# Tuning a nanobody against a DUF1580 protein

The target, a DUF1580 domain-containing protein from Planctomycetaceae: MINLKTETLLTLREATERVPGSPHVSTLHRWVKHGLKGIRLESCLVGGRRVTSVEAVGRFSHAITEKVDQRLSATTNDASASFDEVAAELVRAGL

The starting nanobody: QVQLVESGGGLVQAGGSLRLSCAASGRTFSVMLMGWFRQAPGKERESVAAITASGRRTHYADSVKGRFTISRDNSKNTVYLQMNSLKPEDTAVYYCAAGLFLGGTAPKYFDYWGQGTQVTVSS

Computed backbone of the complex, before any changes:
Amino acid sequence: MINLKTETLLTLREATERVPGSPHVSTLHRWVKHGLKGIRLESCLVGGRRVTSVEAVGRFSHAITEKVDQRLSATTNDASASFDEVAAELVRAGL
Amino acid sequence: QVQLVESGGGLVQAGGSLRLSCAASGRTFSVMLMGWFRQAPGKERESVAAITASGRRTHYADSVKGRFTISRDNSKNTVYLQMNSLKPEDTAVYYCAAGLFLGGTAPKYFDYWGQGTQVTVSS
């Protein structure tokens, strides 16, 4: 849940600049509406405009990363998978 | 938004040890990728170590493997770099960095940077 008092708000268009590869804003709308790997990008309406936050983008990234990391550990039997291996799996997952 | 402050640098003899700390402000620390970088005079900034938000995955540059250990304490919003068996070649300014996405270990994947702390290893 976005805390309007403490979090740094971003429009979805502004948030694209924080995502590797700077995806089109429609991708972030899909993350809000449908999610990615069962994780939705948190958002709320402020003055009729849909916003997210730096912190919410961080929570989204972290949750996806944990899902990918846990799946990678379980299927490869390799608890020491490298940063690059996890990063590659995140790209395959849609990040 | 996020402020990072390094401490623990200094002068040490070769073979010695130092422990760097990086205190982070704000509530985002627990979801952020954290890293240590270093830059020696006349050289490009290079990755030293990195740790995922959960602490489950770490990365080390080949030149520091077995000697340096990155760790984090999310309850204190702090990341550490334990540096053992220091060599003159480790002399550099060490920077703490934080990122929102795990894209790799290159500097471009880190959104926030500290001011750095000097480490000098004398022979």
């Amino acid at each position: 849940m976005i805390n309007l008092k403490t979090e740094t708000l971003l429009t979805l268009r502004e948030a694209t600049e924080r995502v590797p590869g700077s995806p089109h804003v429609s991708t972030l709308h899909r993350w809000v509406k449908h999610g990615l790997k069962g994780i939705r990008l948190e958002s709320c309406l402020v003055g009729g405009r849909r916003v997210t936050s730096v912190e919410a983008v961080g929570r989204f990234s972290h949750a996806i990363t944990e899902k990918v990391d846990q799946r990678l550990s379980a299927t490869t039997n390799d608890a020491s998978a490298s940063f690059d291996e996890v990063a590659a799996e995140l790209v395959r997952a849609g990040l | 938004q996020v402020q990072l402050v390094e401490s623990g640098g200094g002068l040490v003899q070769a073979g010695g040890s130092l422990r760097l700390s990086c205190a982070a402000s704000g509530r985002t620390f627990s979801v952020m990728l954290m890293g240590w970088f270093r830059q020696a005079p006349g050289k490009e900034r290079e990755s030293v170590a990195a740790i995922t938000a959960s602490g489950r995955r770490t990365h080390y540059a080949d030149s520091v493997k077995g000697r340096f250990t990155i760790s984090r304490d999310n309850s204190k919003n702090t990341v550490y770099l334990q540096m053992n068996s220091l060599k003159p070649e480790d002399t550099a300014v060490y920077y703490c960095a934080a990122g929102l996405f795990l894209g790799g270990t290159a500097p471009k994947y880190f959104d926030y940077w500290g001011q750095g702390t000097q480490v000098t290893v004398s022979s």

Numbering runs sequentially along each chain rather than by an antibody scheme. The site is largely helical. The nanobody's CDR1 loop lies against target Glu55, Gly58 and His62, while CDR2 meets target Glu66, Asp69 and Phe83. CDR3 spans a mostly nonpolar surface that includes target Pro20, Val57, Leu90 and Leu95.

No experiment stands behind these structures or binding outcomes; all are predictions. Each design is made from the best design so far and compared with it.

## L102M + G103I

Is L102M + G103I affinity-enhancing, affinity-reducing or neutral?

Prediction: Affinity-enhancing, and both CDR3 swaps carry forward. Binder Gly103 only grazes target Ala87, whereas isoleucine reaches Pro20, Leu90 and Val91. Binder Met102 keeps the leucine's contact with target Leu90 but trades Phe83, Val86 and Ala87 for Thr65. Covering more nonpolar surface plausibly helps, though neither swap can claim the gain alone.

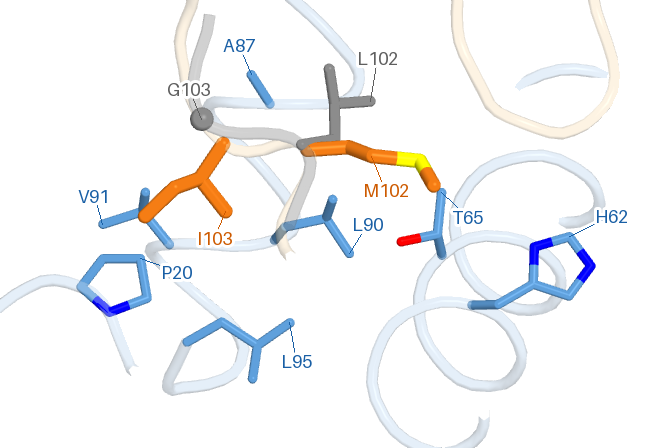
L102M + G103I near target Pro20, Thr65, Leu90 and Val91, with old side chains gray, new ones orange and target residues blue. Only one of the repeated predictions is pictured each time, with dashes for its possible hydrogen bonds; the description keeps to bonds found in a majority of the models.

## G104R

Does G104R cost us anything in binding?

Prediction: Yes, a great deal. The CDR3 glycine brushes target Phe83 and Ala87; arginine merely brushes Pro20 and Val91, and binder Tyr109 loses target Pro20. The loop may need glycine's small size or flexibility.

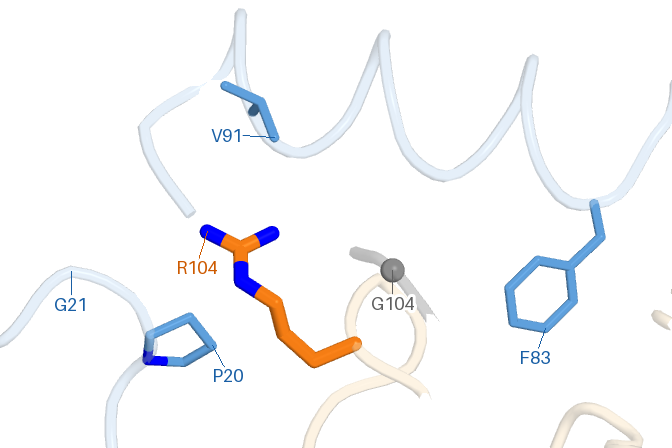
G104R beside target Pro20, Phe83 and Val91.

## M102W

Suppose we swap in M102W. Is that an upgrade for binding?

Prediction: No, a steep downgrade. Binder Met102 rests against target Thr65 and Leu90, but with tryptophan the complex cannot be modelled reliably. The rigid double ring may be too bulky for a space that accepts a flexible chain.

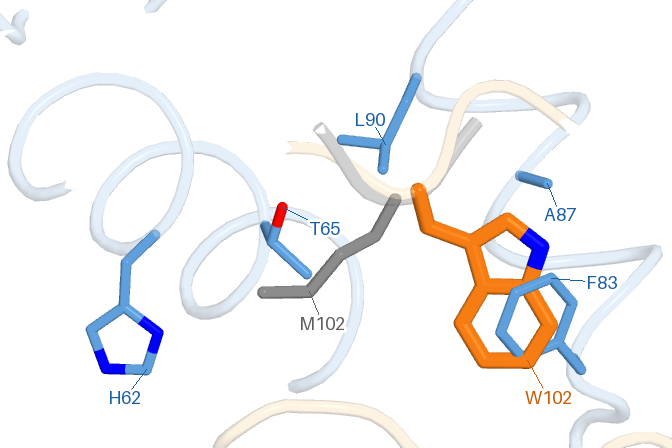
M102W laid onto the earlier design's pose, near target Thr65, Phe83 and Leu90.

## V31S + R56T + L100F

Does V31S + R56T + L100F strengthen binding?

Prediction: No, binding gets much weaker. In CDR1, serine keeps valine's contacts with target Gly58 and His62. In CDR3, Phe100 adds target Arg18, Val57 and Gly58 to the leucine's partners. In CDR2, Thr56 replaces salt bridges to target Glu66 and Asp69 with a hydrogen bond to Asp69. The lost charge pairing may outweigh the extra packing.

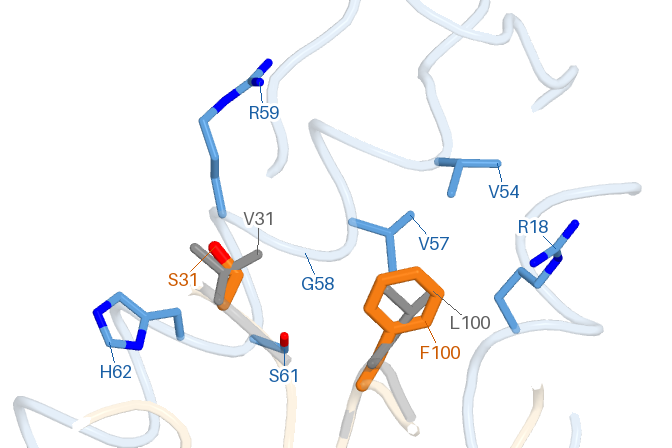
L100F and V31S near target Arg18, Val54, Gly58 and His62.

## R57V + M102L

Would you class R57V + M102L as enhancing, reducing or neutral for affinity?

Prediction: Strongly affinity-reducing. No dependable binding arrangement emerges. Valine cannot reproduce binder Arg57's salt bridge to target Asp69 or its hydrogen bonds, and Leu102 undoes an earlier swap. Either change, or both, could be responsible.

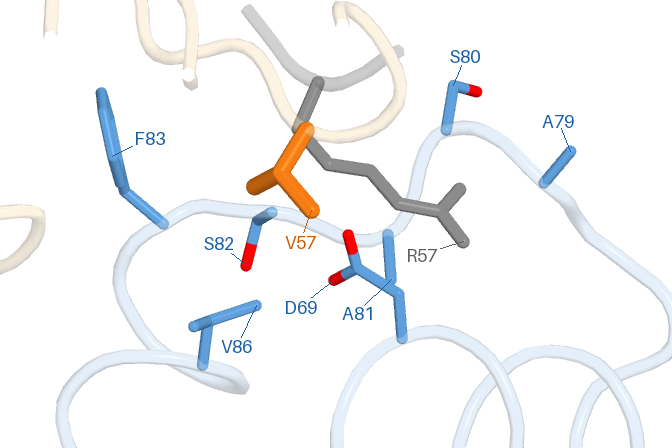
R57V near target Asp69, Ala81, Phe83 and Val86.

## F101Y + I103V + Y112F

Is there a binding cost to F101Y + I103V + Y112F?

Prediction: Yes, a heavy one. Binder Tyr101 hydrogen-bonds to the backbone of target Leu95 but gives up phenylalanine's contacts with Val19, Val57 and Ser61. Binder Val103 shifts from target Pro20 and Val91 toward Phe83, Val86 and Ala87, and binder Phe112 lacks the hydroxyl that bonded to target Arg18. CDR3 seems to sit differently, perhaps to accommodate the new hydroxyl at 101.

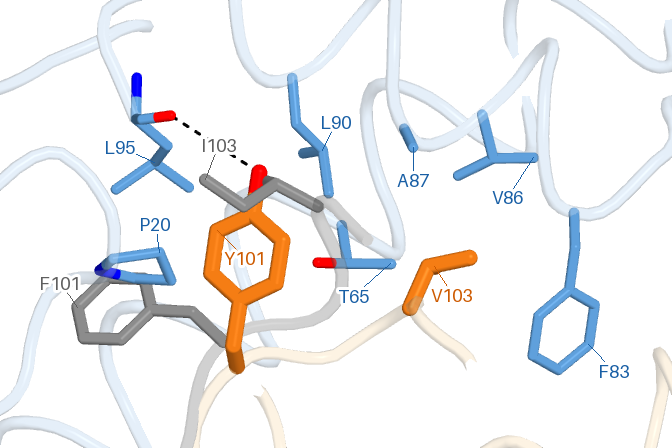
F101Y and I103V near target Pro20, Phe83, Leu90 and Leu95.

## A50W + F101L

If someone swaps in A50W + F101L, is binding upgraded?

Prediction: No, it is sharply downgraded. The nanobody's placement becomes uncertain. Tryptophan may crowd target Phe83, which binder Ala50 only skims, while leucine may underfill binder Phe101's site among target Val19, Pro20, Val57 and Leu95.

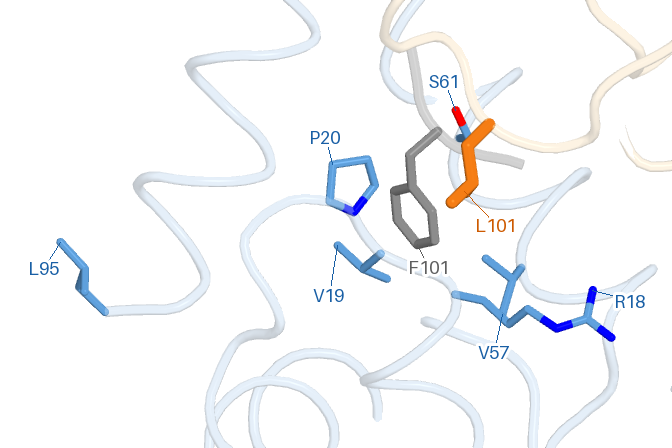
F101L near target Val19, Pro20, Val57 and Leu95.

## L100F + M102D + I103F

Does L100F + M102D + I103F make binding stronger?

Prediction: No, far weaker. There is no trustworthy model of the new contacts. Aspartate puts a charge where binder Met102 meets target Leu90, which is probably costly, and the two added rings may also crowd CDR3.

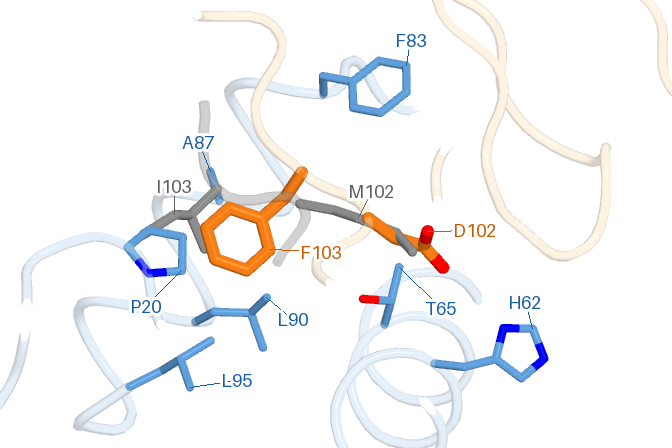
I103F and M102D near target Pro20, Thr65 and Leu90.

## R57L

Does R57L count as affinity-enhancing, affinity-reducing or neutral?

Prediction: Affinity-enhancing, making this the best design so far. Binder Arg57 forms a salt bridge with target Asp69 and hydrogen bonds to Ser73 and the backbones of Ala79 and Ala81. Leucine gives these up and nestles against Asp69, Ser82, Phe83 and Val86, while binder Arg56 still pairs with Asp69. Nonpolar packing apparently serves better here, so those polar bonds alone are unlikely to explain the result of R57V + M102L.

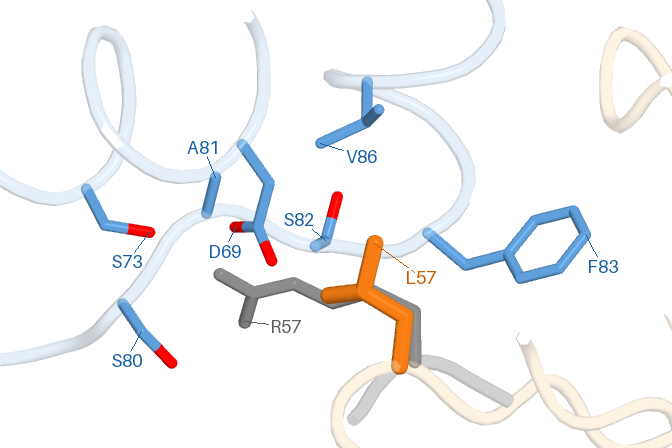
R57L near target Asp69, Ser82, Phe83 and Val86.

## I103V

Do we give up any binding with I103V?

Prediction: No cost; binding holds about level. Either binder side chain touches target Pro20, Val91 and Leu95, so isoleucine's extra carbon seems dispensable. This suggests the earlier loss with F101Y + I103V + Y112F came mainly from the other swaps. With no clear gain, Ile103 stays.

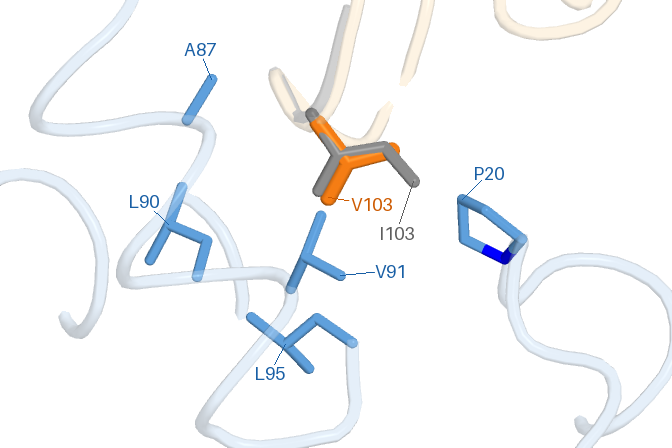
I103V near target Pro20, Val91 and Leu95.

## H59F + I103F

Suppose we try H59F + I103F. Would binding be upgraded?

Prediction: No, a major downgrade. The model cannot settle on a bound position. Binder His59 in CDR2 normally lies against target Phe83, and Ile103 against Pro20, Val91 and Leu95. Phenylalanine may be too large at either spot, though neither swap is tested alone.

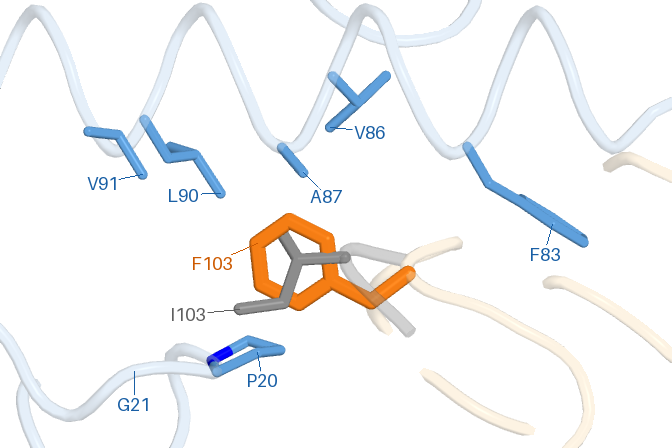
I103F near target Pro20, Leu90 and Val91.

## A53T + R56E

Does A53T + R56E strengthen the nanobody's hold?

Prediction: No, binding is much weaker. No convincing complex results. Binder Arg56 pairs with target Asp69 and hydrogen-bonds to Ser80 and the Ala81 backbone; glutamate would probably repel Asp69. Threonine also adds bulk where binder Ala53 meets target His62.

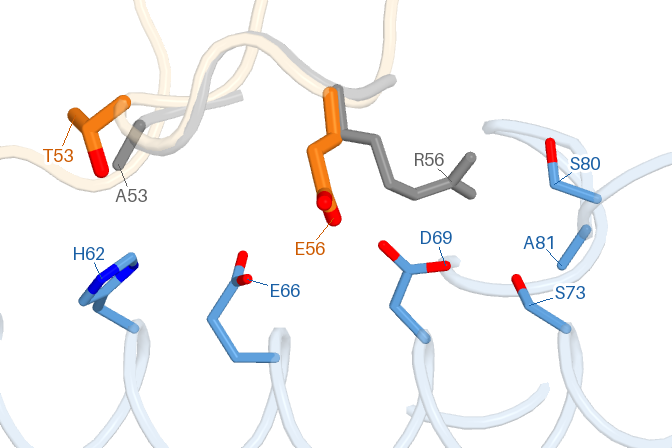
R56E + A53T laid onto the earlier design's pose, near target His62, Asp69 and Ser80.

## T28L + M32E + I103V

How should we classify T28L + M32E + I103V: enhancing, reducing or neutral?

Prediction: Affinity-enhancing, and all three swaps carry forward. Binder Met32 has no steady partner, but glutamate hydrogen-bonds to target His62 and lies against Thr65, despite the like charge of nearby Glu66. Binder Leu28 touches target Glu55 less than threonine does, and binder Val31 loses its contacts. Since I103V alone is neutral, the gain probably comes from CDR1, where the new hydrogen bond is a plausible but unisolated cause.

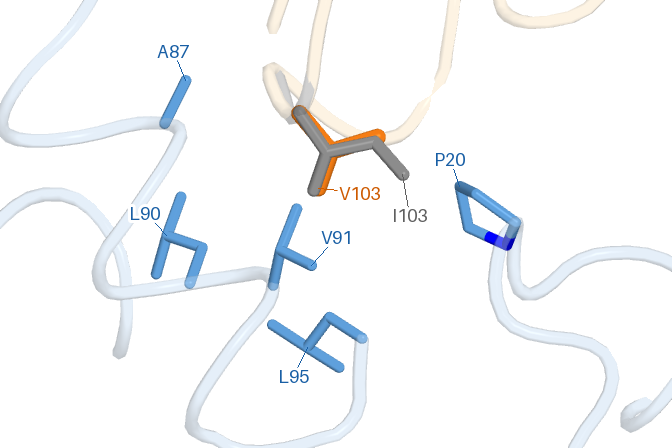
I103V beside target Pro20, Leu90, Val91 and Leu95.

## L57R + V103K

Does L57R + V103K cost us binding?

Prediction: Yes, a lot is lost. Binder Arg57 regains its salt bridge to target Asp69, but binder Arg56 loses its hydrogen bonds to target Ser80 and Ala81. Binder Lys103 bonds to the backbone of target Leu95 while surrendering valine's packing with Val91 and Leu95. The new polar bonds seem poor compensation.

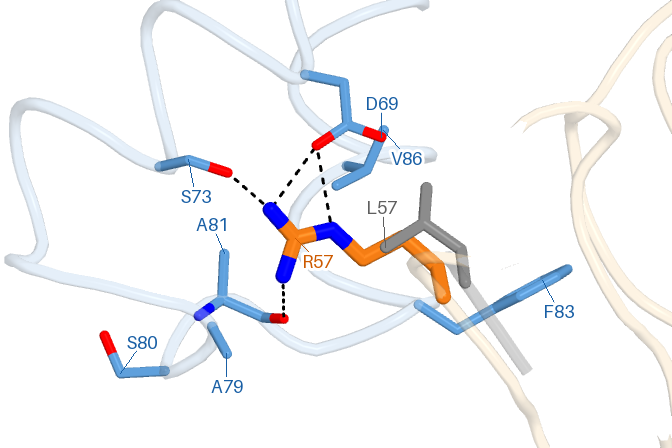
L57R near target Asp69, Ser73, Ala81 and Phe83.

## S30Y + R56L + G104L

Say we swap in S30Y + R56L + G104L. Is that an upgrade?

Prediction: No, a large downgrade. In CDR1, Tyr30 reaches target Val54 and Glu55, where serine only grazes Gly58. But binder Leu56 loses arginine's salt bridge and hydrogen bonds, hardly reaching target Asp69 and Ser80, and binder Leu104 finds no lasting contact. Both the missing charge and the missing glycine could contribute.

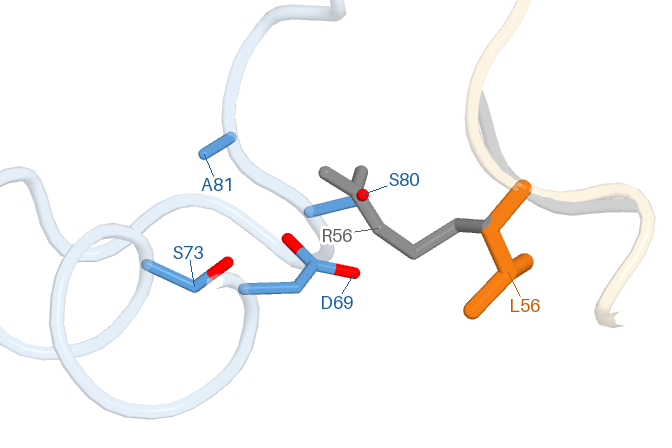
R56L near target Asp69, Ser80 and Ala81.

## L57E

Does L57E strengthen binding?

Prediction: No, binding weakens greatly. The new contacts cannot be read with confidence. Binder Leu57 sits against target Ser82, Phe83 and Val86, so glutamate would bring a negative charge to a largely nonpolar patch close to Asp69, probably a double penalty.

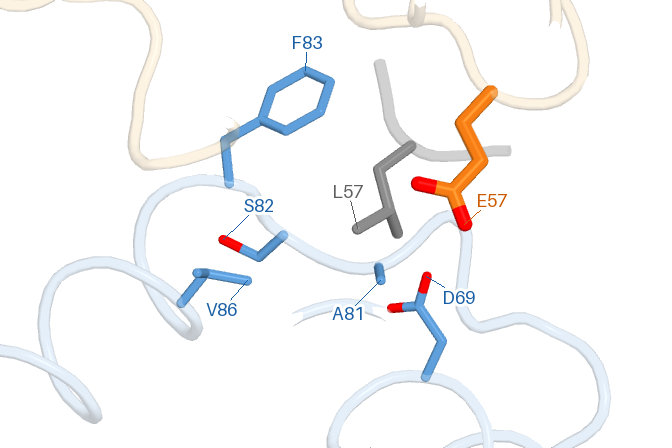
L57E near target Asp69, Phe83 and Val86.

## R56T + L57R + L100F

Is R56T + L57R + L100F enhancing, reducing or neutral for affinity?

Prediction: Strongly affinity-reducing. The bound geometry is uncertain. The swaps remove binder Arg56's charge, undo the favorable Leu57 and enlarge binder Leu100 beside target Val54. An arginine at 57 does not appear to stand in for the one at 56, at least in this combination.

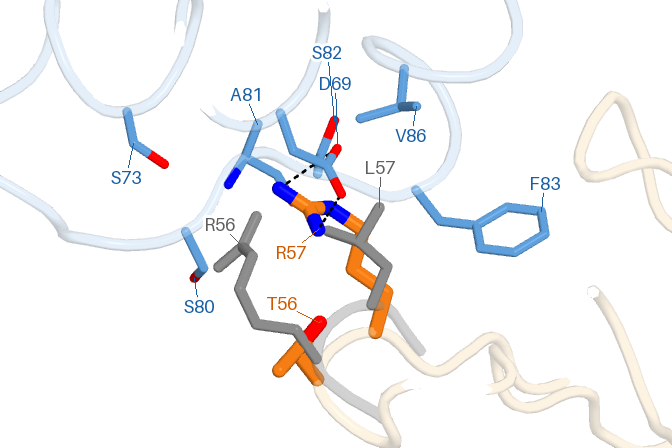
L57R and R56T near target Asp69, Ser80 and Phe83.

## F101W + V103M + Y112D

Does F101W + V103M + Y112D cost anything in binding?

Prediction: Yes, the loss is large. No reliable complex is found. Tryptophan and methionine may overfill the sites of binder Phe101 and Val103 around target Pro20 and Leu95. Aspartate also replaces binder Tyr112, which only skims target Arg18 and Val54. Their separate effects are unknown.

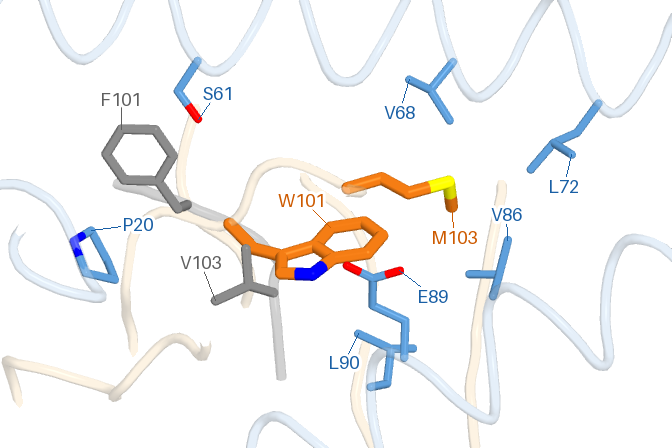
F101W and V103M with target Pro20, Ser61, Val86 and Leu90.

## What this target wants from a binder

The best design overall carries T28L + M32E + R57L + L102M + G103V, and its predicted binding is far better than the starting nanobody's, with a confidently modelled interface.

Its sequence: QVQLVESGGGLVQAGGSLRLSCAASGRLFSVELMGWFRQAPGKERESVAAITASGRLTHYADSVKGRFTISRDNSKNTVYLQMNSLKPEDTAVYYCAAGLFMVGTAPKYFDYWGQGTQVTVSS

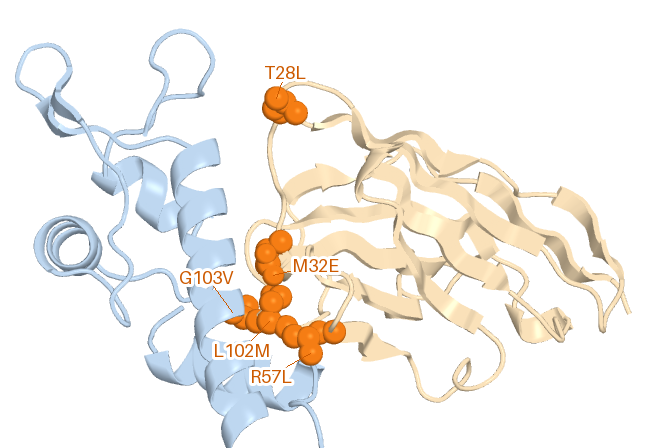
The whole final complex, with the target pale blue, the binder pale orange and side chains that differ from the start as orange spheres.

The predictions favor a nonpolar CDR3 of well-matched size. Binder Phe101 lies among target Val19, Pro20, Val57 and Leu95. Binder Met102 spans target Thr65, Phe83, Val86, Ala87 and Leu90, and valine or isoleucine at 103 covers Pro20, Val91 and Leu95. Binder Leu100 adds packing on target Val54 and a backbone hydrogen bond to Ser61.

In CDR2, they favor a positive Arg56 facing target Asp69, next to a nonpolar Leu57 on target Phe83 and Val86. Binder Leu33, Thr52, His59 and Thr105 also gather around that phenylalanine. In CDR1, the favored design places Glu32 where it can hydrogen-bond to target His62.

The predictions argue against tryptophan at binder position 102, arginine at 104 and glutamate at 57, each tested alone. Designs that replace Arg56 or Phe101, or put a charge at 102 or 103, also fare much worse, though always alongside other swaps.